The target was a pentapeptide repeat-containing protein from Okeania sp. SIO2B3, possibly a single domain of it.

Target sequence: MDANELLQRYSAGERNFTGINLKGANISGSNPMEDIFVFDVDLSEINLSGSDLTGAILAGANLSGANFSNANLSRSDLSHCNLTNVNLSYVNLSYACLDVAKFWNTDLSNTQLYCASIIQTQLAKTLVLGAKNFRTVDWTGTKMTNIVLDDGTIINCDHDW

Its site lay mostly in loops, mixing hydrophobic residues with several aspartates and an arginine. A helical minibinder of 86 residues faced it.

Starting binder: MAERVVERLREEGIEEEYGGLPLELARRIVEFKQEWLEAIKEGDSKKALEKHGQSRFVVRQLQKHVPDEAVDAVLEVIMKVKHEAR

The predicted pose of the binder on its target:
Amino acid sequence: MDANELLQRYSAGERNFTGINLKGANISGSNPMEDIFVFDVDLSEINLSGSDLTGAILAGANLSGANFSNANLSRSDLSHCNLTNVNLSYVNLSYACLDVAKFWNTDLSNTQLYCASIIQTQLAKTLVLGAKNFRTVDWTGTKMTNIVLDDGTIINCDHDW
Amino acid sequence: MAERVVERLREEGIEEEYGGLPLELARRIVEFKQEWLEAIKEGDSKKALEKHGQSRFVVRQLQKHVPDEAVDAVLEVIMKVKHEAR
């Protein structure tokens, strides 16, 4: 399935896209000549659980309420996304970019975070228990409120990760 | 930082194995990212969005033109150099 088919079926009311292959898909519709973030893609409540989204471009999309559980999002671009109420549990986020994404009531439990980038945002009401390689992530400028790590460490400040 | 990333990639044999393109793109990624963070400090939201987008565009060019192993190596070196500077 390609990005155009996904967007067409979503606009027709479909929400269940479990286990599909969207590897390398440019879903956000960014202009390749300008490569400026585009904020007009709405994929709220989409179910992409178990899907292959390796290297997919979702930058700037509204993903509120989406389900990505068990998906592969390695090397993907989720920067500037609305991730409010998103299920990212058991997701591979290795080398992914989540800079400036909005995290609220987001489930990052049991994710693989090796070399992910999560710059200039805020983790509040966000679950990270079971996440692997948390300390390899670039957390520059990201505030964390009551974030509980597997070793029992509680992070609660804007610079202390 | 850009110079340290390029030198580190050369030391790890990336240029010898994949040519100069990954090093050139890595330099641009780091430079745009630094301009992005500086624009944030200046409170220039429009410039910040543009510079972050430019950095992400160069990452996409890297992913398009080199094997995944070279992409991962570049991104990992950028992260390592950044963590070493902390």

Every structure and binding effect described here was computed, not measured. Each trial made substitutions in the binder and was compared with the best version so far, the working design.

## Trial 1

I40->G with E76->V was predicted to destabilize the complex severely. No reliable pose emerged. Binder I40 had rested against target Q120, while binder E76 had lain along target Y95, Y114 and C115, hydrogen bonding to Y114. Valine cannot make that bond, and glycine tends to weaken helices.

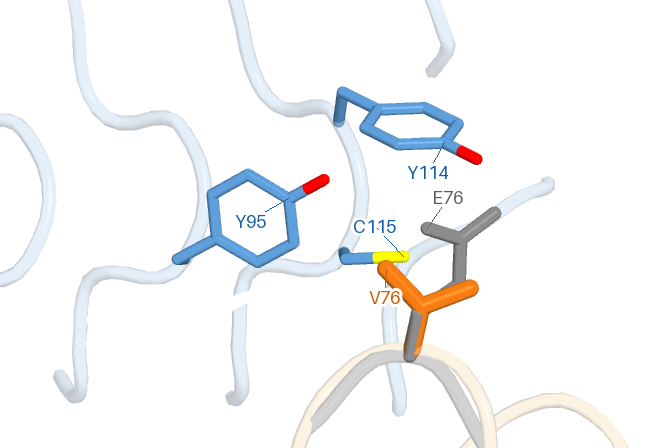
E76->V overlaid on the earlier pose near target Y95, Y114 and C115, with the old side chain gray, the new one orange and target residues blue. Dashes in these pictures mark polar contacts in a single prediction; the text counts only contacts that most of the models share.

## Trial 2

I40->V, H65->R and V66->M gave a far poorer predicted binder. The model could not place it with confidence. Only the first position had steadily touched the target, at Q120, so the contacts offered little explanation.

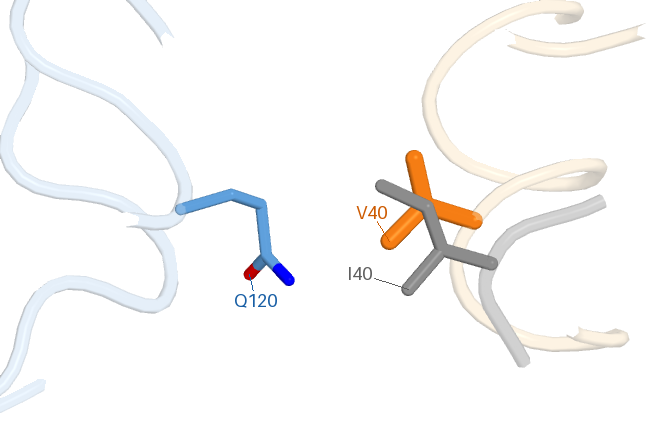
I40->V beside target Q120.

## Trial 3

With K33->L and F57->Y, predicted binding was much weaker. Binder L33 lost the lysine's marginal contacts, and binder residue 57 shifted from target D35 to P32 and M33. Elsewhere, binder W36 left target V100 and Q120, and binder H52 lost its hydrogen bond to target H80, suggesting a wider disturbance.

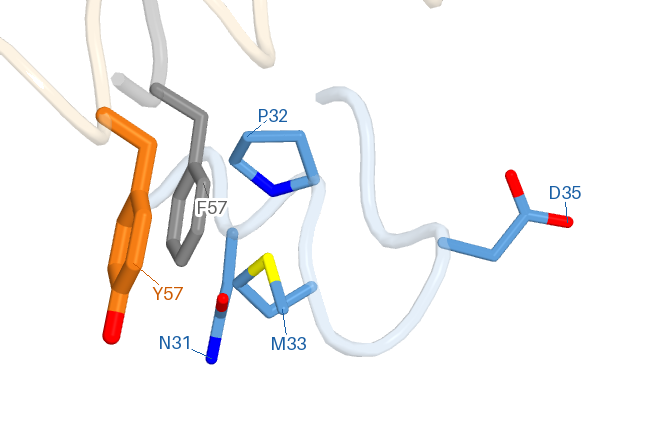
F57->Y with target N31, P32, M33 and D35.

## Trial 4

L49->F plus R56->N was predicted to be highly deleterious. Its pose was uncertain. Binder L49 had nestled against target F37 and F39, and binder R56 had lain across target F37 and C97, forming a salt bridge with D77. Short, neutral asparagine cannot replace that charge pairing.

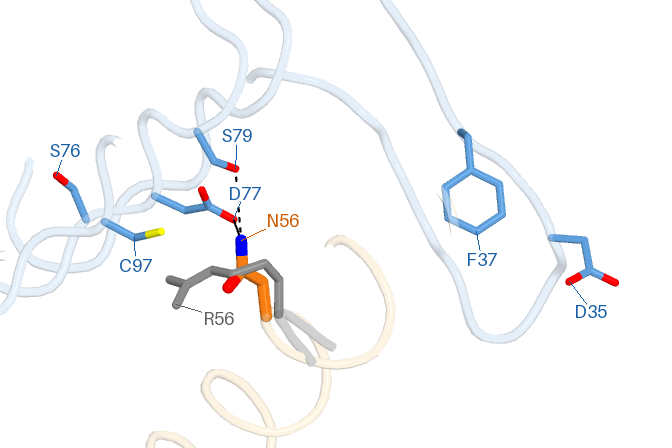
R56->N near target F37, D77 and C97.

## Trial 5

D72->L and R86->E were far inferior by the score. No dependable pose was found. Binder D72 had paired with target R75 and touched Y95, and binder R86 had leaned on target W161. The substitutions removed a salt bridge and put an acid near an aspartate-rich surface, either of which may have hurt.

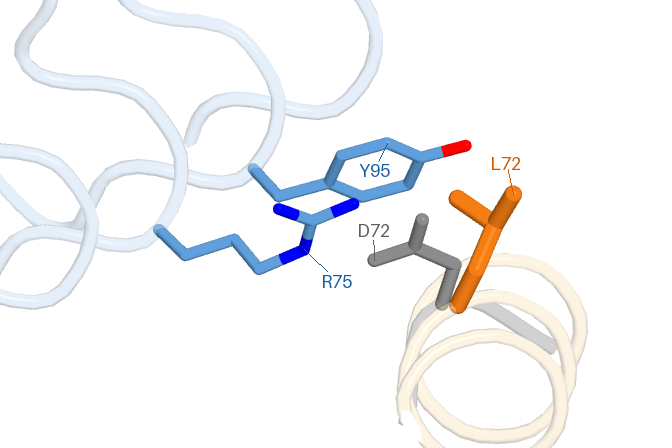
D72->L overlaid on the earlier pose, with target R75 and Y95.

## Trial 6

L37->A with I40->Y weakened predicted binding. Binder Y40 still met target Q120, but the small alanine gave up the leucine's glancing contact with target I119 and Q120. The hydrogen bond from binder H52 to target H80 also disappeared.

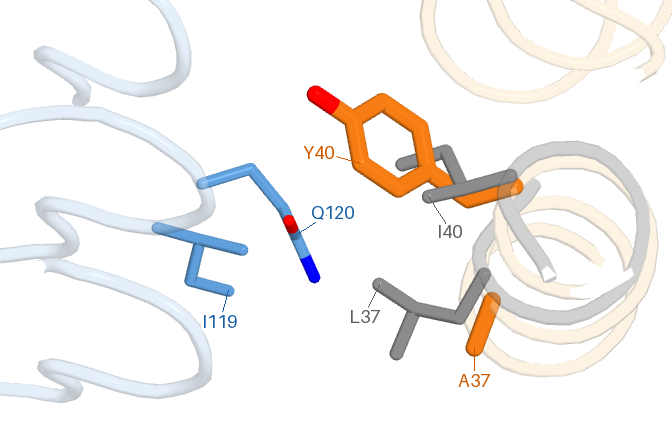
I40->Y and L37->A beside target I119 and Q120.

## Trial 7

L49->F, F57->M and L75->Y were predicted to destabilize the complex greatly. The original side chains had met target F37 and F39, D35, and Y95, respectively. Exchanging both leucines for rings may have crowded the interface, although without a credible pose this remained conjecture.

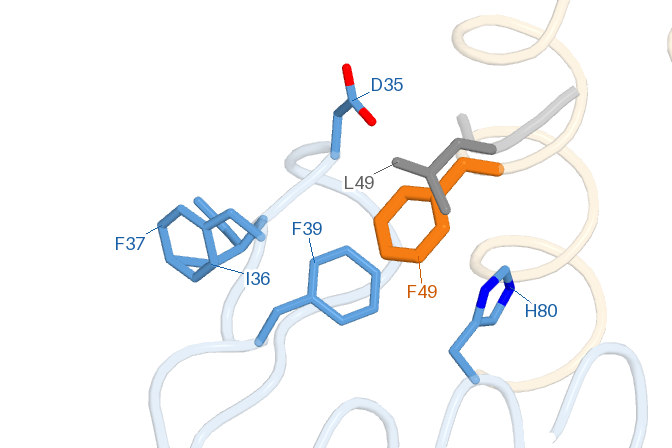
L49->F near target F37, F39 and H80.

## Trial 8

For D72->E with M79->K, predicted binding fell sharply. The binder found no convincing position. Glutamate kept the charge facing target R75 but lengthened its reach. Lysine put a charge where binder M79 had packed against target C115 and D138, and either change could have spoiled the fit.

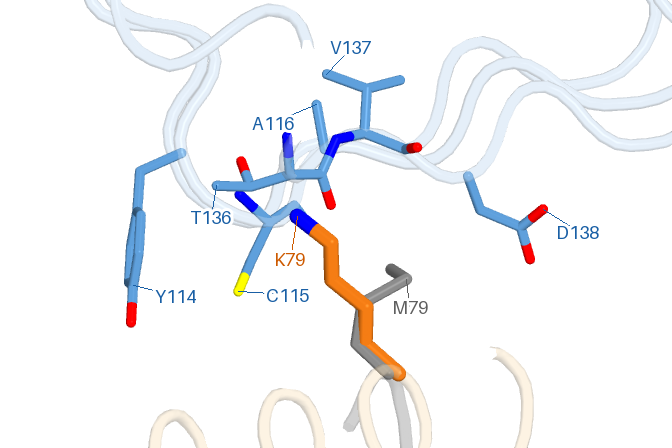
M79->K overlaid on the earlier pose, near target C115 and D138.

## Trial 9

H52->W and D72->V made a much poorer predicted binder. Again the pose was unresolved. Binder H52 had touched target F37 and hydrogen bonded to H80 and D99, an arrangement bulky tryptophan would struggle to copy. Valine also removed the charge opposite target R75.

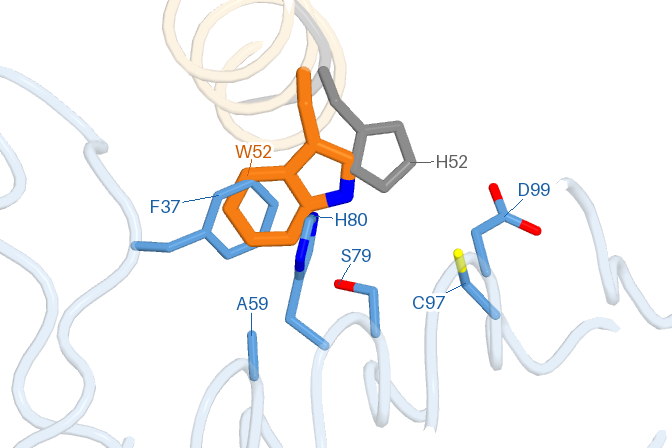
H52->W overlaid on the earlier pose, with target F37, H80 and D99.

## Trial 10

F57->Y with Q63->D was predicted to be strongly deleterious. No trustworthy pose resulted. Binder F57 had touched target D35, and binder Q63 had hydrogen bonded to the backbone of target R75. Aspartate is shorter and lacks glutamine's donor group, but the tyrosine had also appeared in an earlier losing pair.

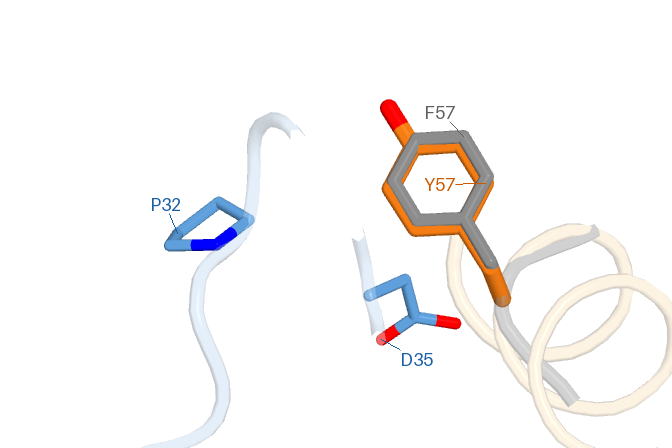
F57->Y overlaid on the earlier pose, near target P32 and D35.

## Trial 11

L49->F and H52->N were inferior by the score. Binder F49 spread beyond target F37 and F39 to V38, A59, G60 and H80, while binder N52 traded the histidine's bonds for one to target S79. Binder K33 gained a salt bridge to target D99, but binder R56 lost its own to target D77. Broader packing apparently did not repay the rearranged polar contacts.

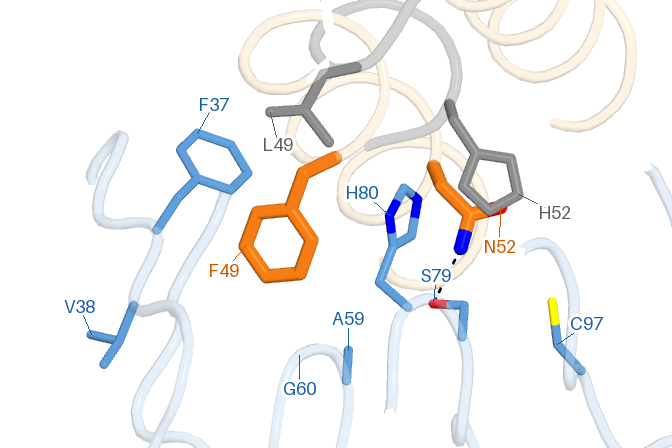
L49->F and H52->N with target F37, S79 and H80.

## Trial 12

K33->E with E50->R was predicted to stabilize the complex. Binder residue 50, previously without a steady contact, now formed a salt bridge with target D35. Binder R86 took over from K82 at target D138 and T140. Binder E33 sat near the like charge of target D138, so the arginine was the more plausible source of the gain, though neither was tested alone. Both entered the working design.

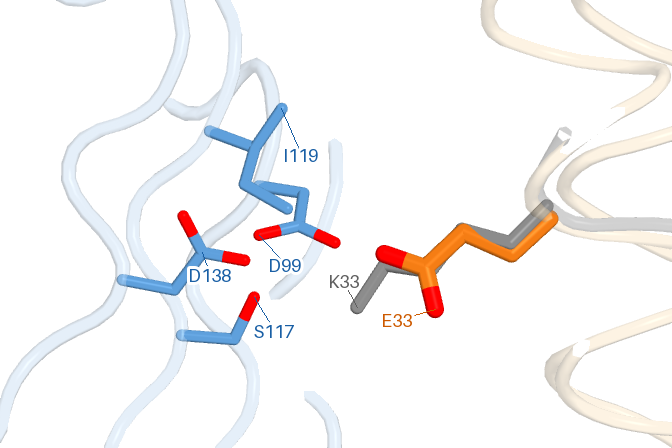
K33->E near target D99, S117, I119 and D138.

## Trial 13

F32->Y and R60->H gave a better predicted binder. Binder H60 kept the arginine's contact with target I57 and added packing and a hydrogen bond to D77, perhaps because a compact donor suited that spot. Binder Y32 newly grazed target M33, while binder R86 slipped off target W161. Both substitutions were carried forward.

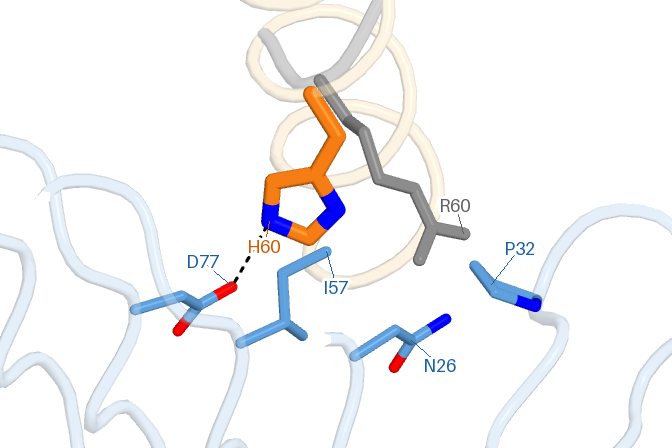
R60->H with target I57 and D77.

## Trial 14

With L49->F and V71->E, predicted binding was far weaker. Binder F49 added target H80 to its aromatic neighbors, and binder E71 turned valine's packing against target R75 into a salt bridge. These apparent gains did not explain the result, although all three variants carrying F49 had now lost.

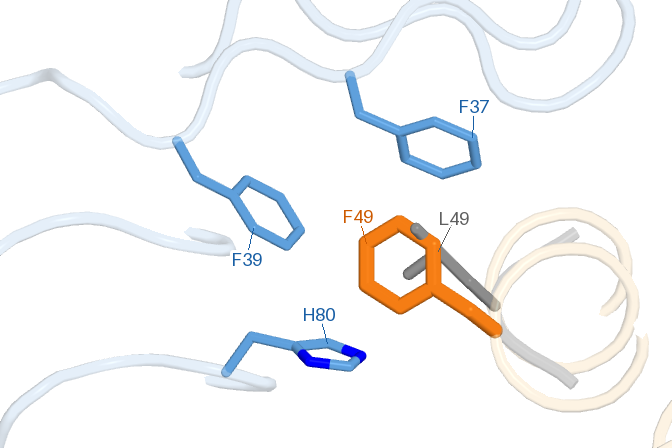
L49->F with target F37, F39 and H80.

## Trial 15

W36->Q plus H83->N was predicted to destabilize the complex badly. The pose could not be trusted. Binder W36 had covered target D99, V100, I119 and Q120, a partly hydrophobic patch probably ill suited to glutamine. Binder H83 had hydrogen bonded to the backbone of target T136, which asparagine might not reach.

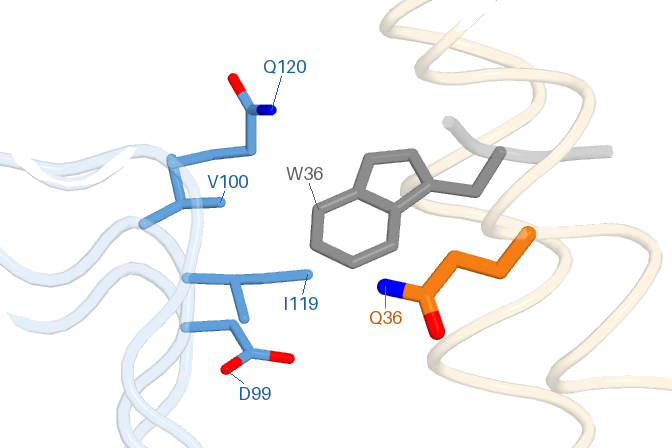
W36->Q near target D99, V100, I119 and Q120.

## Trial 16

Y32->F, D72->G and L75->V were predicted to be very deleterious. Binder F32 lost its light touch on target M33, and binder V75 still met target Y95. Glycine gave up the salt bridge to target R75, a plausible cause. Binder D68 and H83 also lost their contacts with target R75 and T136, respectively.

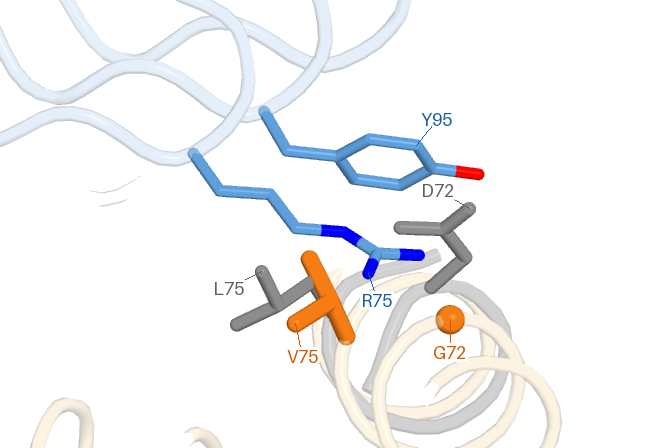
D72->G and L75->V with target R75 and Y95.

## Trial 17

W36->F, I40->V and Q63->R strengthened predicted binding. Binder F36 retained target I119 and Q120 but released D99 and V100, while binder V40 and R63 only brushed target Q120 and R75, respectively. Binder L37 settled against target Q120, and binder R86 hydrogen bonded to the backbone of target W161. Binder E76 exchanged its bond to target Y114 for packing on Y95. Smaller side chains may have let the helices reseat, though no single substitution could be credited. All three were kept.

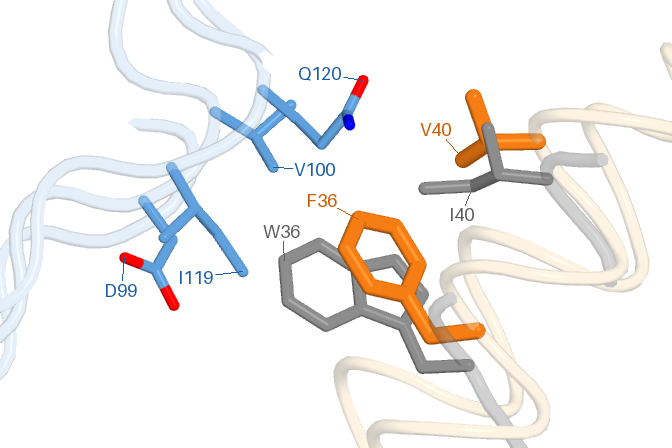
W36->F and I40->V with target D99, V100, I119 and Q120.

## What the target favored

The best design combined the substitutions of trials 12, 13 and 17. It was far superior to the start by the score, with a confidently modelled interface.

Final binder: MAERVVERLREEGIEEEYGGLPLELARRIVEYEQEFLEAVKEGDSKKALRKHGQSRFVVHQLRKHVPDEAVDAVLEVIMKVKHEAR

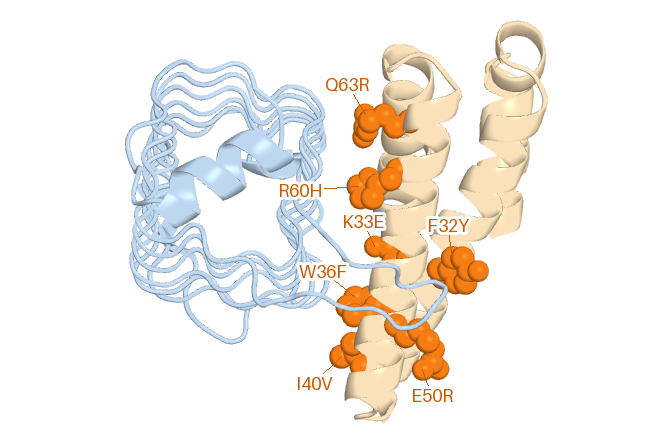
The final complex, with the target pale blue, the binder pale orange and side chains that differ from the start as orange spheres.

The predictions favored positive or hydrogen-bonding side chains opposite the target's aspartates: binder R50 at target D35, binder R56 and H60 at target D77, binder H52 at target D99 and H80, and binder K82 at target D138. Opposite target R75 they favored aspartate at binder position 72, where every replacement lost, even glutamate. Binder E76 supplied a polar partner for target Y95, and binder R86 for the backbone of target W161.

For packing, they favored an aromatic ring at binder position 36 against target I119 and Q120, leucine at 49 against target F37 and F39, and phenylalanine at 57 against target P32 and M33. Binder L75 and M79 covered target Y95 and C115.

Because substitutions always came in groups, the warnings are inferences. The predictions argued against enlarging binder L49 or L75, replacing binder H52 or F57, putting a small polar residue at binder position 36, and removing the charges of binder R56 and D72.